The starting design is a 90-residue minibinder that lays its first and third helices against a phosphopantetheine-binding protein from Micromonosporaceae.

Target sequence: MTGQDTTTAVLEIVRQVLDDPRVGPDDDLFDAGFDSLTVVRTAARVRERLGVDLPLGTYFDAATVSDLAAAVEEAR

Starting sequence: PSERSKKIREALKIARQAFKKAKEIAGSGDAEDVAEKFAKLYIKKLKEKGLLEDFDAIDGFFFFLAAAEDLGDEGAEKLYPKYLEIVKKL

Folding the sequences together gives this model.
């Protein structure tokens, strides 16, 4: 899976978790509606779909989908 | 970063520091003892920083988990019901 494929996959997960298809890859996640529960749901779906198991702190520290996708790609 | 993002980062920083301190205070105490000491320290610091109303007990638990995970501490995820009981008494 390429880096662009990772960004697309993470973006789709975030859009599903937030139920918001308008979230863009550079939108601030917590302005878009992230909270502690959606972080946990996102982490679970990333593990399920991408096989990547990142610490919750990494999700809380990410500002955008692009930031998160970079962390996911590095861990793959 | 947004104002919400900044608050979450500050709360997580507080939680990471509270977890380290709770582990030091608890010594060889069990995970429930660490959770109790964490909750007291974390909530006190949130109040001091004017963040108490921005974060509920569920947020506190997942910040506790994140802090435990950062330090390689295991078993904290099973403490969800006990953590809520502890916070309710504070």
């Amino acid at each position: 899976m390429t880096g662009q494929d990772t960004t697309t996959a993470v973006l789709e997960i975030v859009r599903q978790v937030l139920d918001d298809p308008r979230v863009g890859p550079d939108d601030d996640l917590f302005d878009a509606g992230f909270d502690s529960l959606t972080v946990v749901r996102t982490a679970a779906r990333v593990r399920e779909r991408l096989g990547v198991d990142l610490p919750l702190g990494t999700y809380f520290d990410a500002a955008t989908v692009s930031d998160l996708a970079a962390a996911v790609e590095e861990a793959r | 970063p947004s104002e919400r993002s900044k608050k979450i980062r500050e709360a997580l920083k507080i939680a990471r520091q509270a977890f380290k301190k709770a582990k030091e205070i608890a010594g060889s105490g069990d995970a429930e003892d660490v959770a109790e000491k964490f909750a007291k320290l974390y909530i006190k610091k949130l109040k001091e920083k004017g963040l108490l109303e921005d974060f509920d007990a569920i947020d506190g638990f997942f910040f506790f988990l994140a802090a435990a995970e950062d330090l390689g501490d295991e078993g904290a995820e099973k403490l969800y019901p006990k953590y809520l009981e502890i916070v309710k008494k504070l």

All structures here are models, and all effects on binding are predicted from them rather than measured. Residues belong to the binder unless identified as the target's.

Near the N-terminus, Ser2 hydrogen-bonds to target Asp28 and Asp31. In helix 1, Arg4 and Ile8 rest against target Phe30, while Arg9 and Arg16 engage target Asp61. In helix 3, Ile58, Asp59 and Phe62 cover target Ser36, Leu37 and Val40, and Phe63, Leu65, Ala66 and Glu69 extend the interface across target Pro55, Leu56 and Phe60. Each variant is compared with the working design, the best so far.

## Variant F63W

With F63W applied, predicted binding is greatly reduced. Both rings meet target Phe60 from helix 3, but Ile58 leaves target Leu37 and Glu69 loses its hydrogen bond to target Leu56, despite new polar contacts near the N-terminus. The larger indole may unseat the helix.

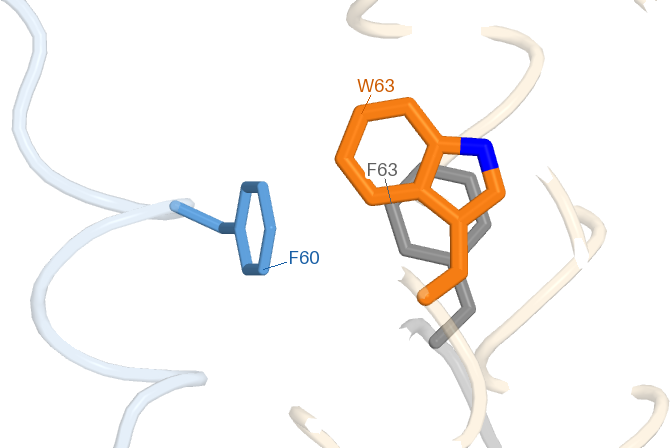
F63W beside target Phe60, with the old side chain gray, the new one orange and the target's residues blue. Here and below, any dashes link polar atoms that lie close in one sampled model; the description keeps to bonds found in a majority of the models.

## Variant F62I

Here F62I raises predicted binding. Isoleucine keeps this helix 3 position against target Ser36, Leu37 and Val40 and also reaches target Phe60, suggesting that a compact, branched side chain fits better than a ring. Elsewhere, Arg9 gains a salt bridge to target Asp28, and Ser5 a hydrogen bond to target Asp31. The replacement is carried forward.

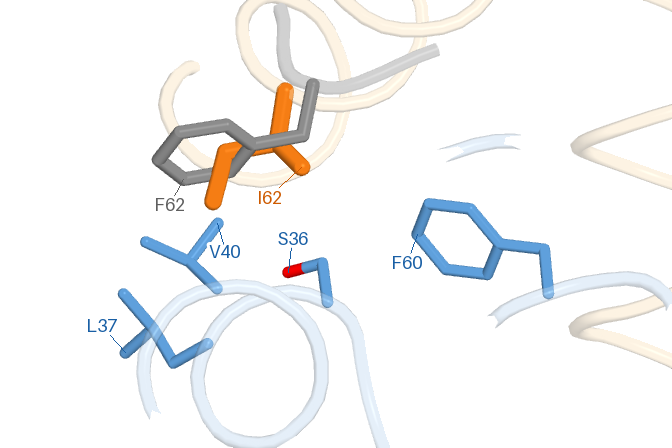
F62I among target Ser36, Leu37, Val40 and Phe60.

## Variant D59P

Grafting D59P onto the working design greatly loosens its modelled grip. The hydrogen bond to target Ser36 disappears and the binder shifts, parting Ile58 from target Leu37. Proline cannot replace that bond and may also distort helix 3.

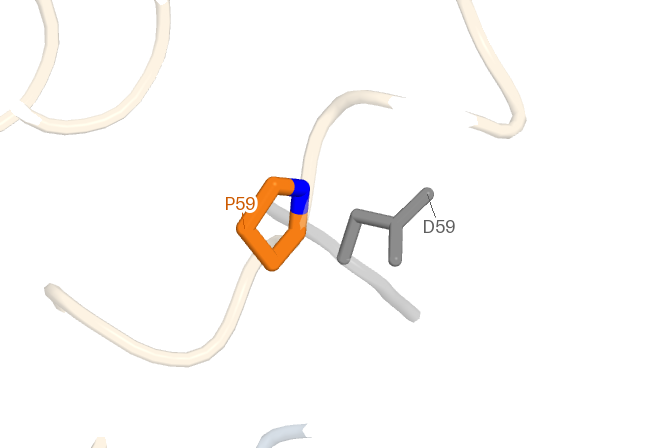
D59P, with the previous binder superimposed on the new pose.

## Variant I8N, L65R

Together, I8N and L65R are predicted to strongly disfavor complex formation. Previously, Ile8 rests on target Phe30 and Leu65 grazes target Leu56. The variant cannot be placed reliably, so its contacts are unknown. Polar side chains plausibly suit these hydrophobic partners poorly, but either replacement could be responsible.

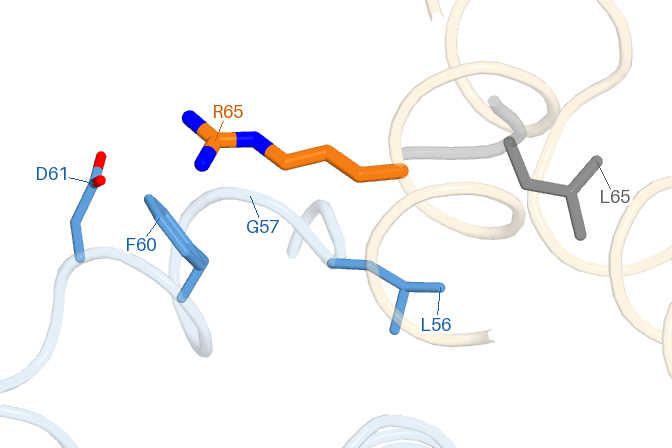
L65R with target Leu56, Gly57, Phe60 and Asp61.

## Variant F63Y

F63Y seems neutral for predicted binding and is not kept. Tyrosine preserves the contact with target Phe60 and adds one with target Ser36. The site apparently accommodates a single ring, with or without a hydroxyl, more readily than the fused rings of tryptophan.

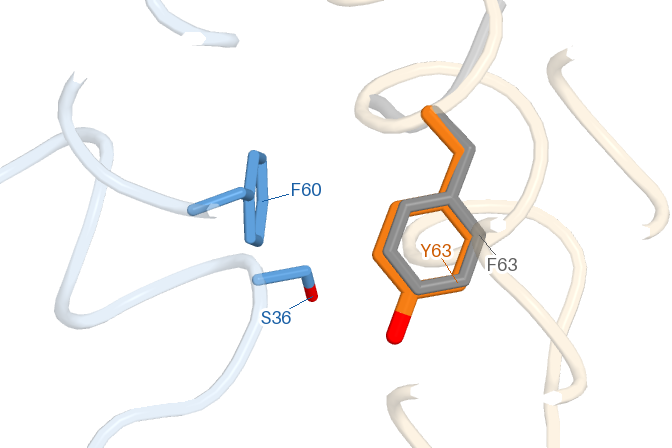
F63Y beside target Ser36 and Phe60.

## Variant L12F, I62F

With L12F and I62F applied, binding is expected to fall. In helix 1, Phe12 adds target Gly57 to leucine's contact with target Phe60, while position 62 loses touch with that same target ring. Reversing the earlier favorable replacement is the likely cost, although this pair does not separate the effects.

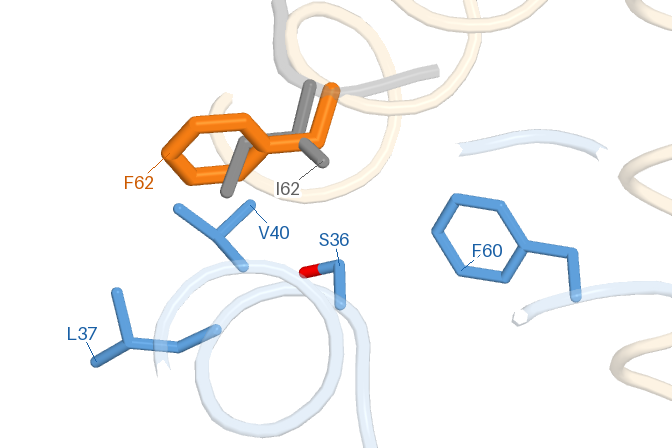
I62F among target Ser36, Leu37, Val40 and Phe60.

## Variant P1N, R9I

Here P1N and R9I sharply lower computed binding. Position 1 only skims the target in either form, whereas Ile9 gives up arginine's salt bridge to target Asp28 and finds no stable partner. The lost charge pair is a plausible cause, though it is not tested alone.

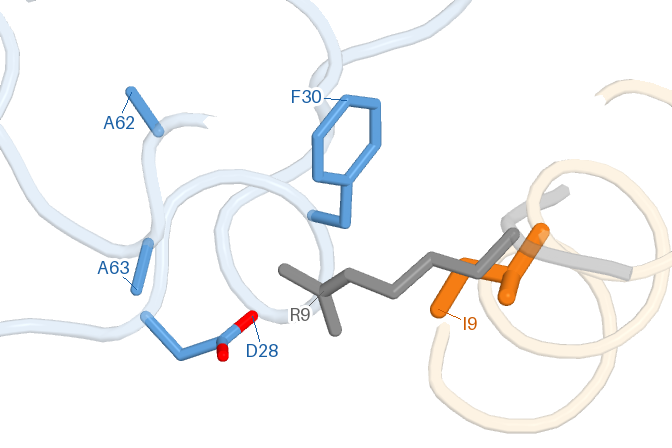
R9I with target Asp28, Phe30, Ala62 and Ala63.

## Variant L12F, F19A

Adding L12F and F19A to the working design improves its predicted grip, and both are carried forward. Phe12 again spans target Gly57 and Phe60, now with Ile62 in place, and Arg9 settles against target Phe30. Position 19, further along helix 1, has no lasting target contact before or after. Broader packing may explain the gain, but an indirect contribution from Ala19 remains possible.

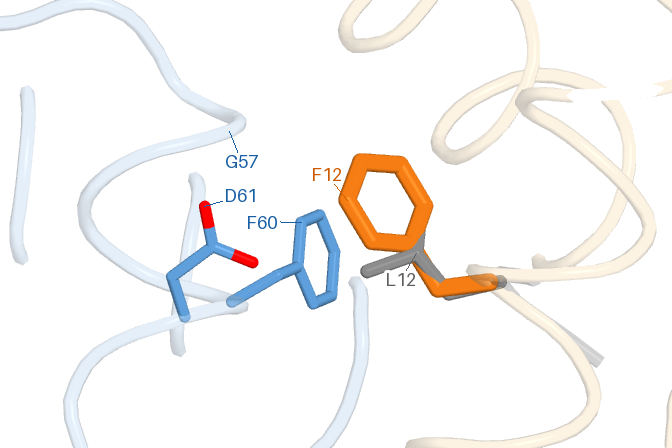
L12F beside target Gly57, Phe60 and Asp61.

## Variant R16N, E69I

R16N with E69I strongly disfavors complex formation in the model. Arg16 loses its salt bridge to target Asp61, and Glu69 loses both its packing against target Pro55 and its hydrogen bond to the backbone of target Leu56. Neither new residue engages the target, and fresh contacts from Tyr80, Leu84 and Val87 apparently fail to compensate.

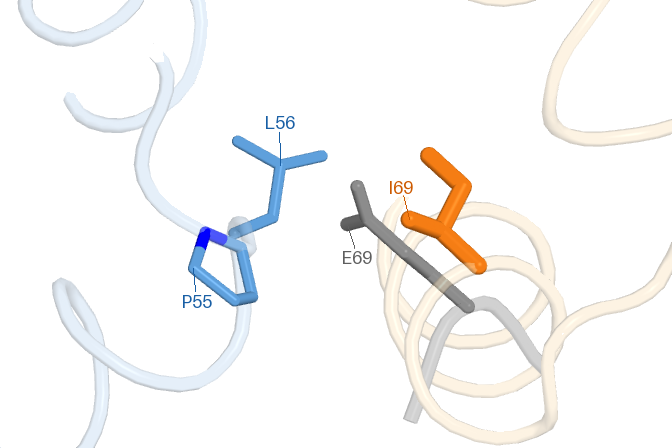
E69I beside target Pro55 and Leu56.

## Variant D33K

D33K appears to make little difference to predicted binding and is set aside. Neither side chain holds a target contact from this helix 2 position, which probably explains why reversing the charge is tolerated.

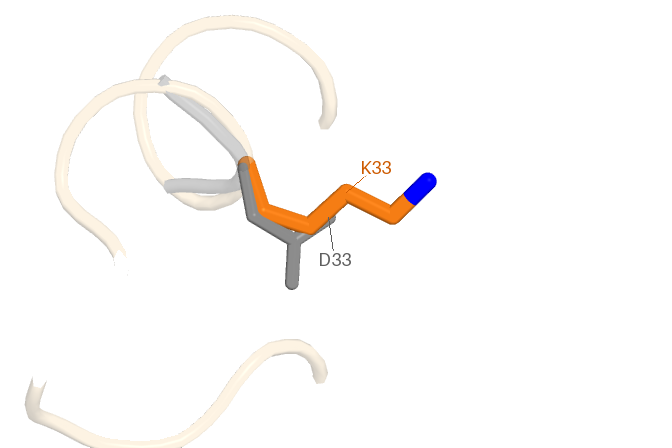
The D33K replacement on the binder.

## Variant R16K

With R16K applied, modelled binding is much weaker. Lysine still pairs with target Asp61, but Glu69 loses its hydrogen bond to target Leu56. Arginine's longer reach and branched guanidinium group may matter beyond its charge, although the contacts do not fully explain so large a drop.

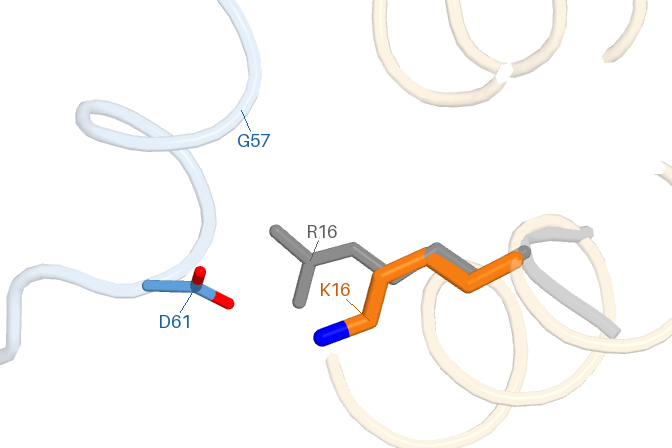
R16K beside target Gly57 and Asp61.

## Variant I58T

Here I58T keeps predicted binding steady, and the working design retains Ile58. The smaller, more polar threonine only brushes target Leu37, against which isoleucine packs, so this helix 3 contact seems to contribute little by itself.

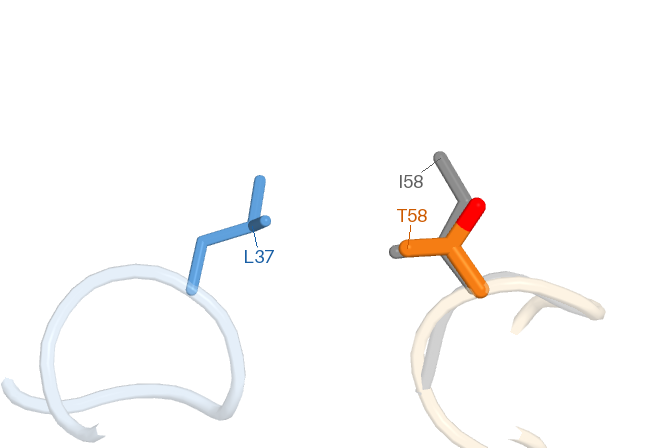
I58T beside target Leu37.

## Variant S2K, D70N

Grafting S2K and D70N onto the working design leaves its computed grip about the same, and neither is kept. Lys2 gives up serine's hydrogen bonds to target Asp31, and Asn70 loses a glancing contact with target Pro55 and Gly57. These interactions may be dispensable, or offset by new packing of Ser5 and Ile8 against target Asp31 and Asp35.

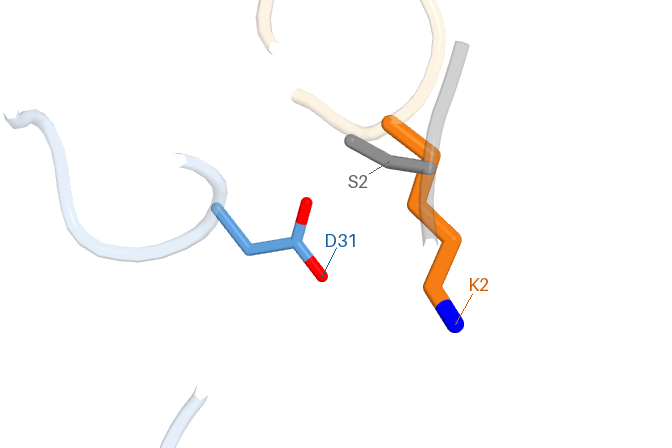
S2K beside target Asp31.

## Variant S5A, D73V

S5A with D73V is predicted to favor complex formation, and both join the working design. Ala5 stays against target Phe30 but lacks serine's hydrogen bond to target Asp31, while loop position 73 has no persistent target contact in either form. The contacts do not explain the gain. Alanine may stabilize helix 1, but neither replacement is isolated.

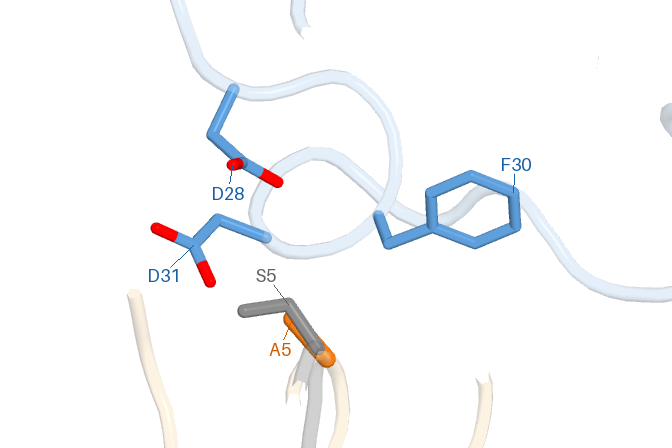
S5A with target Asp28, Phe30 and Asp31.

## Variant F12V

F12V seems binding-neutral in the model, so Phe12 stays. Valine keeps the contact with target Phe60 and loses target Gly57, whose backbone now accepts a hydrogen bond from Arg16. An aromatic ring thus appears unnecessary here, which cautions against crediting the earlier gain to L12F alone.

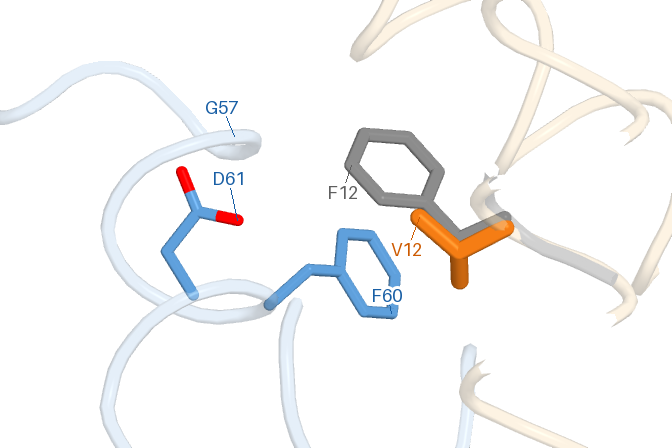
F12V beside target Gly57, Phe60 and Asp61.

## Variant R4W, R9L

With R4W and R9L applied, predicted binding is reduced. Arg4 hydrogen-bonds to the backbone of target Phe30, Gly33 and Phe34, whereas tryptophan keeps only the last and leans on target Asp35. Leu9 still touches target Phe30 but cannot pair with target Asp28. Hydrophobic packing seems an incomplete substitute for these polar interactions.

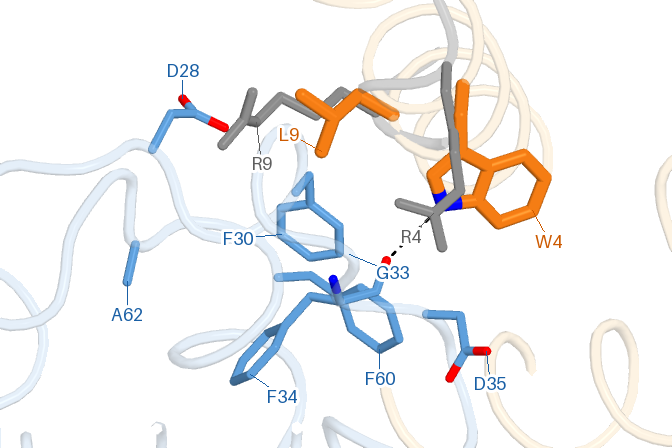
R4W and R9L with target residues including Asp28, Phe30, Gly33, Phe34 and Asp35.

## Variant P1M, I62Y

Here P1M and I62Y lower expected binding. Position 1 remains marginal to the interface. Tyr62, like phenylalanine, contacts target Ser36, Leu37 and Val40 but misses target Phe60. This fits a preference for isoleucine over rings, though Met1 may contribute.

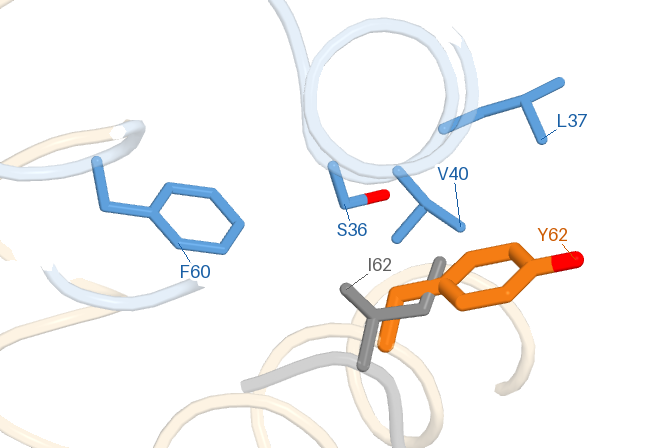
I62Y among target Ser36, Leu37, Val40 and Phe60.

## Variant P1S, R4K

Introducing P1S and R4K leaves the predicted grip essentially unchanged, and neither is adopted. Lys4 loses arginine's hydrogen bonds to the target backbone, while a backbone bond from Ser1 to target Asp31 replaces the bonds from Ser2. Arg4 therefore appears replaceable, at least alongside Ser1.

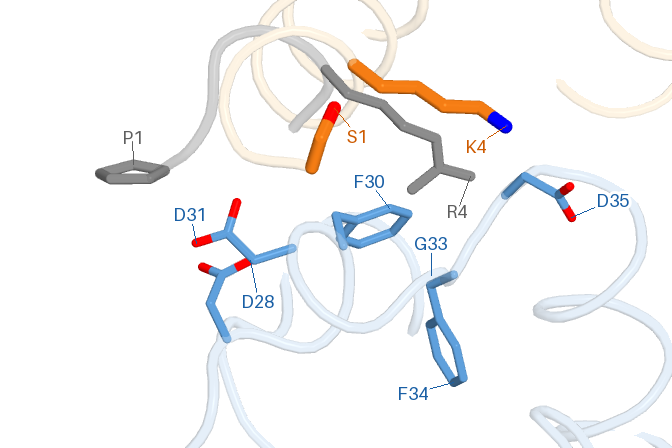
R4K and P1S with target residues including Phe30, Asp31, Gly33 and Phe34.

## Variant I62K

I62K is expected to strongly disfavor complex formation. Lysine still reaches target Ser36 and Val40 but loses target Leu37 and Phe60, and Ile58 also parts from target Leu37. Placing a charge on this largely hydrophobic patch probably incurs a desolvation cost.

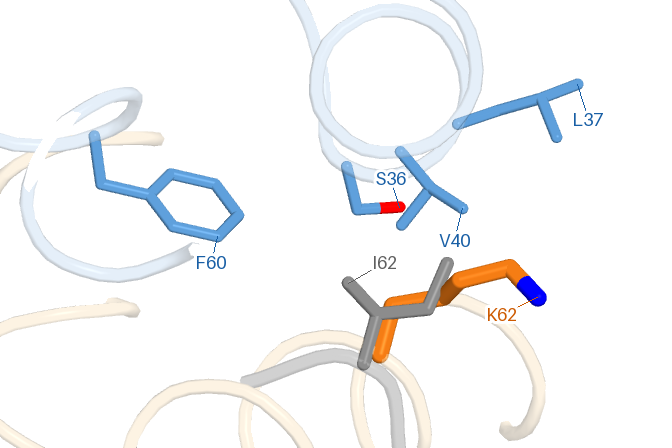
I62K among target Ser36, Leu37, Val40 and Phe60.

## The resulting design and the target's preferences

The best design overall carries S5A, L12F, F19A, F62I and D73V. Its interface is modelled with confidence, and its predicted binding is far better than that of the start.

Final sequence: PSERAKKIREAFKIARQAAKKAKEIAGSGDAEDVAEKFAKLYIKKLKEKGLLEDFDAIDGFIFFLAAAEDLGVEGAEKLYPKYLEIVKKL

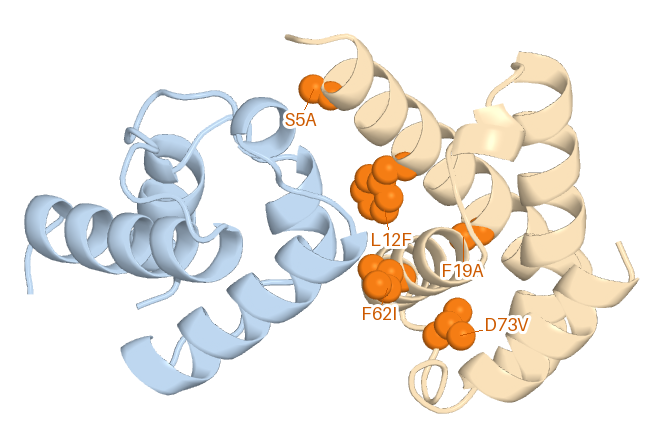
The final complex, with the target pale blue, the binder pale orange and side chains that differ from the start as orange spheres.

The predictions favor a hydrophobic center fitted around target Phe60: isoleucine at binder position 62, phenylalanine or tyrosine at 63, and a nonpolar residue at 12. Ala5 and Ile8 cover target Phe30 in the best design. Around this packing, the models favor Arg16 against target Asp61 and Asp59 against target Ser36. Paired replacements also point to Arg9 against target Asp28 and Glu69 against the backbone of target Leu56. Positions 2, 33, 58 and 70 appear more tolerant.

The predictions argue against a ring or a positive charge at 62, tryptophan at 63, proline at 59, and polar residues at 8 and 65 together. They also disfavor lysine at 16, where preserving the charge alone appears insufficient.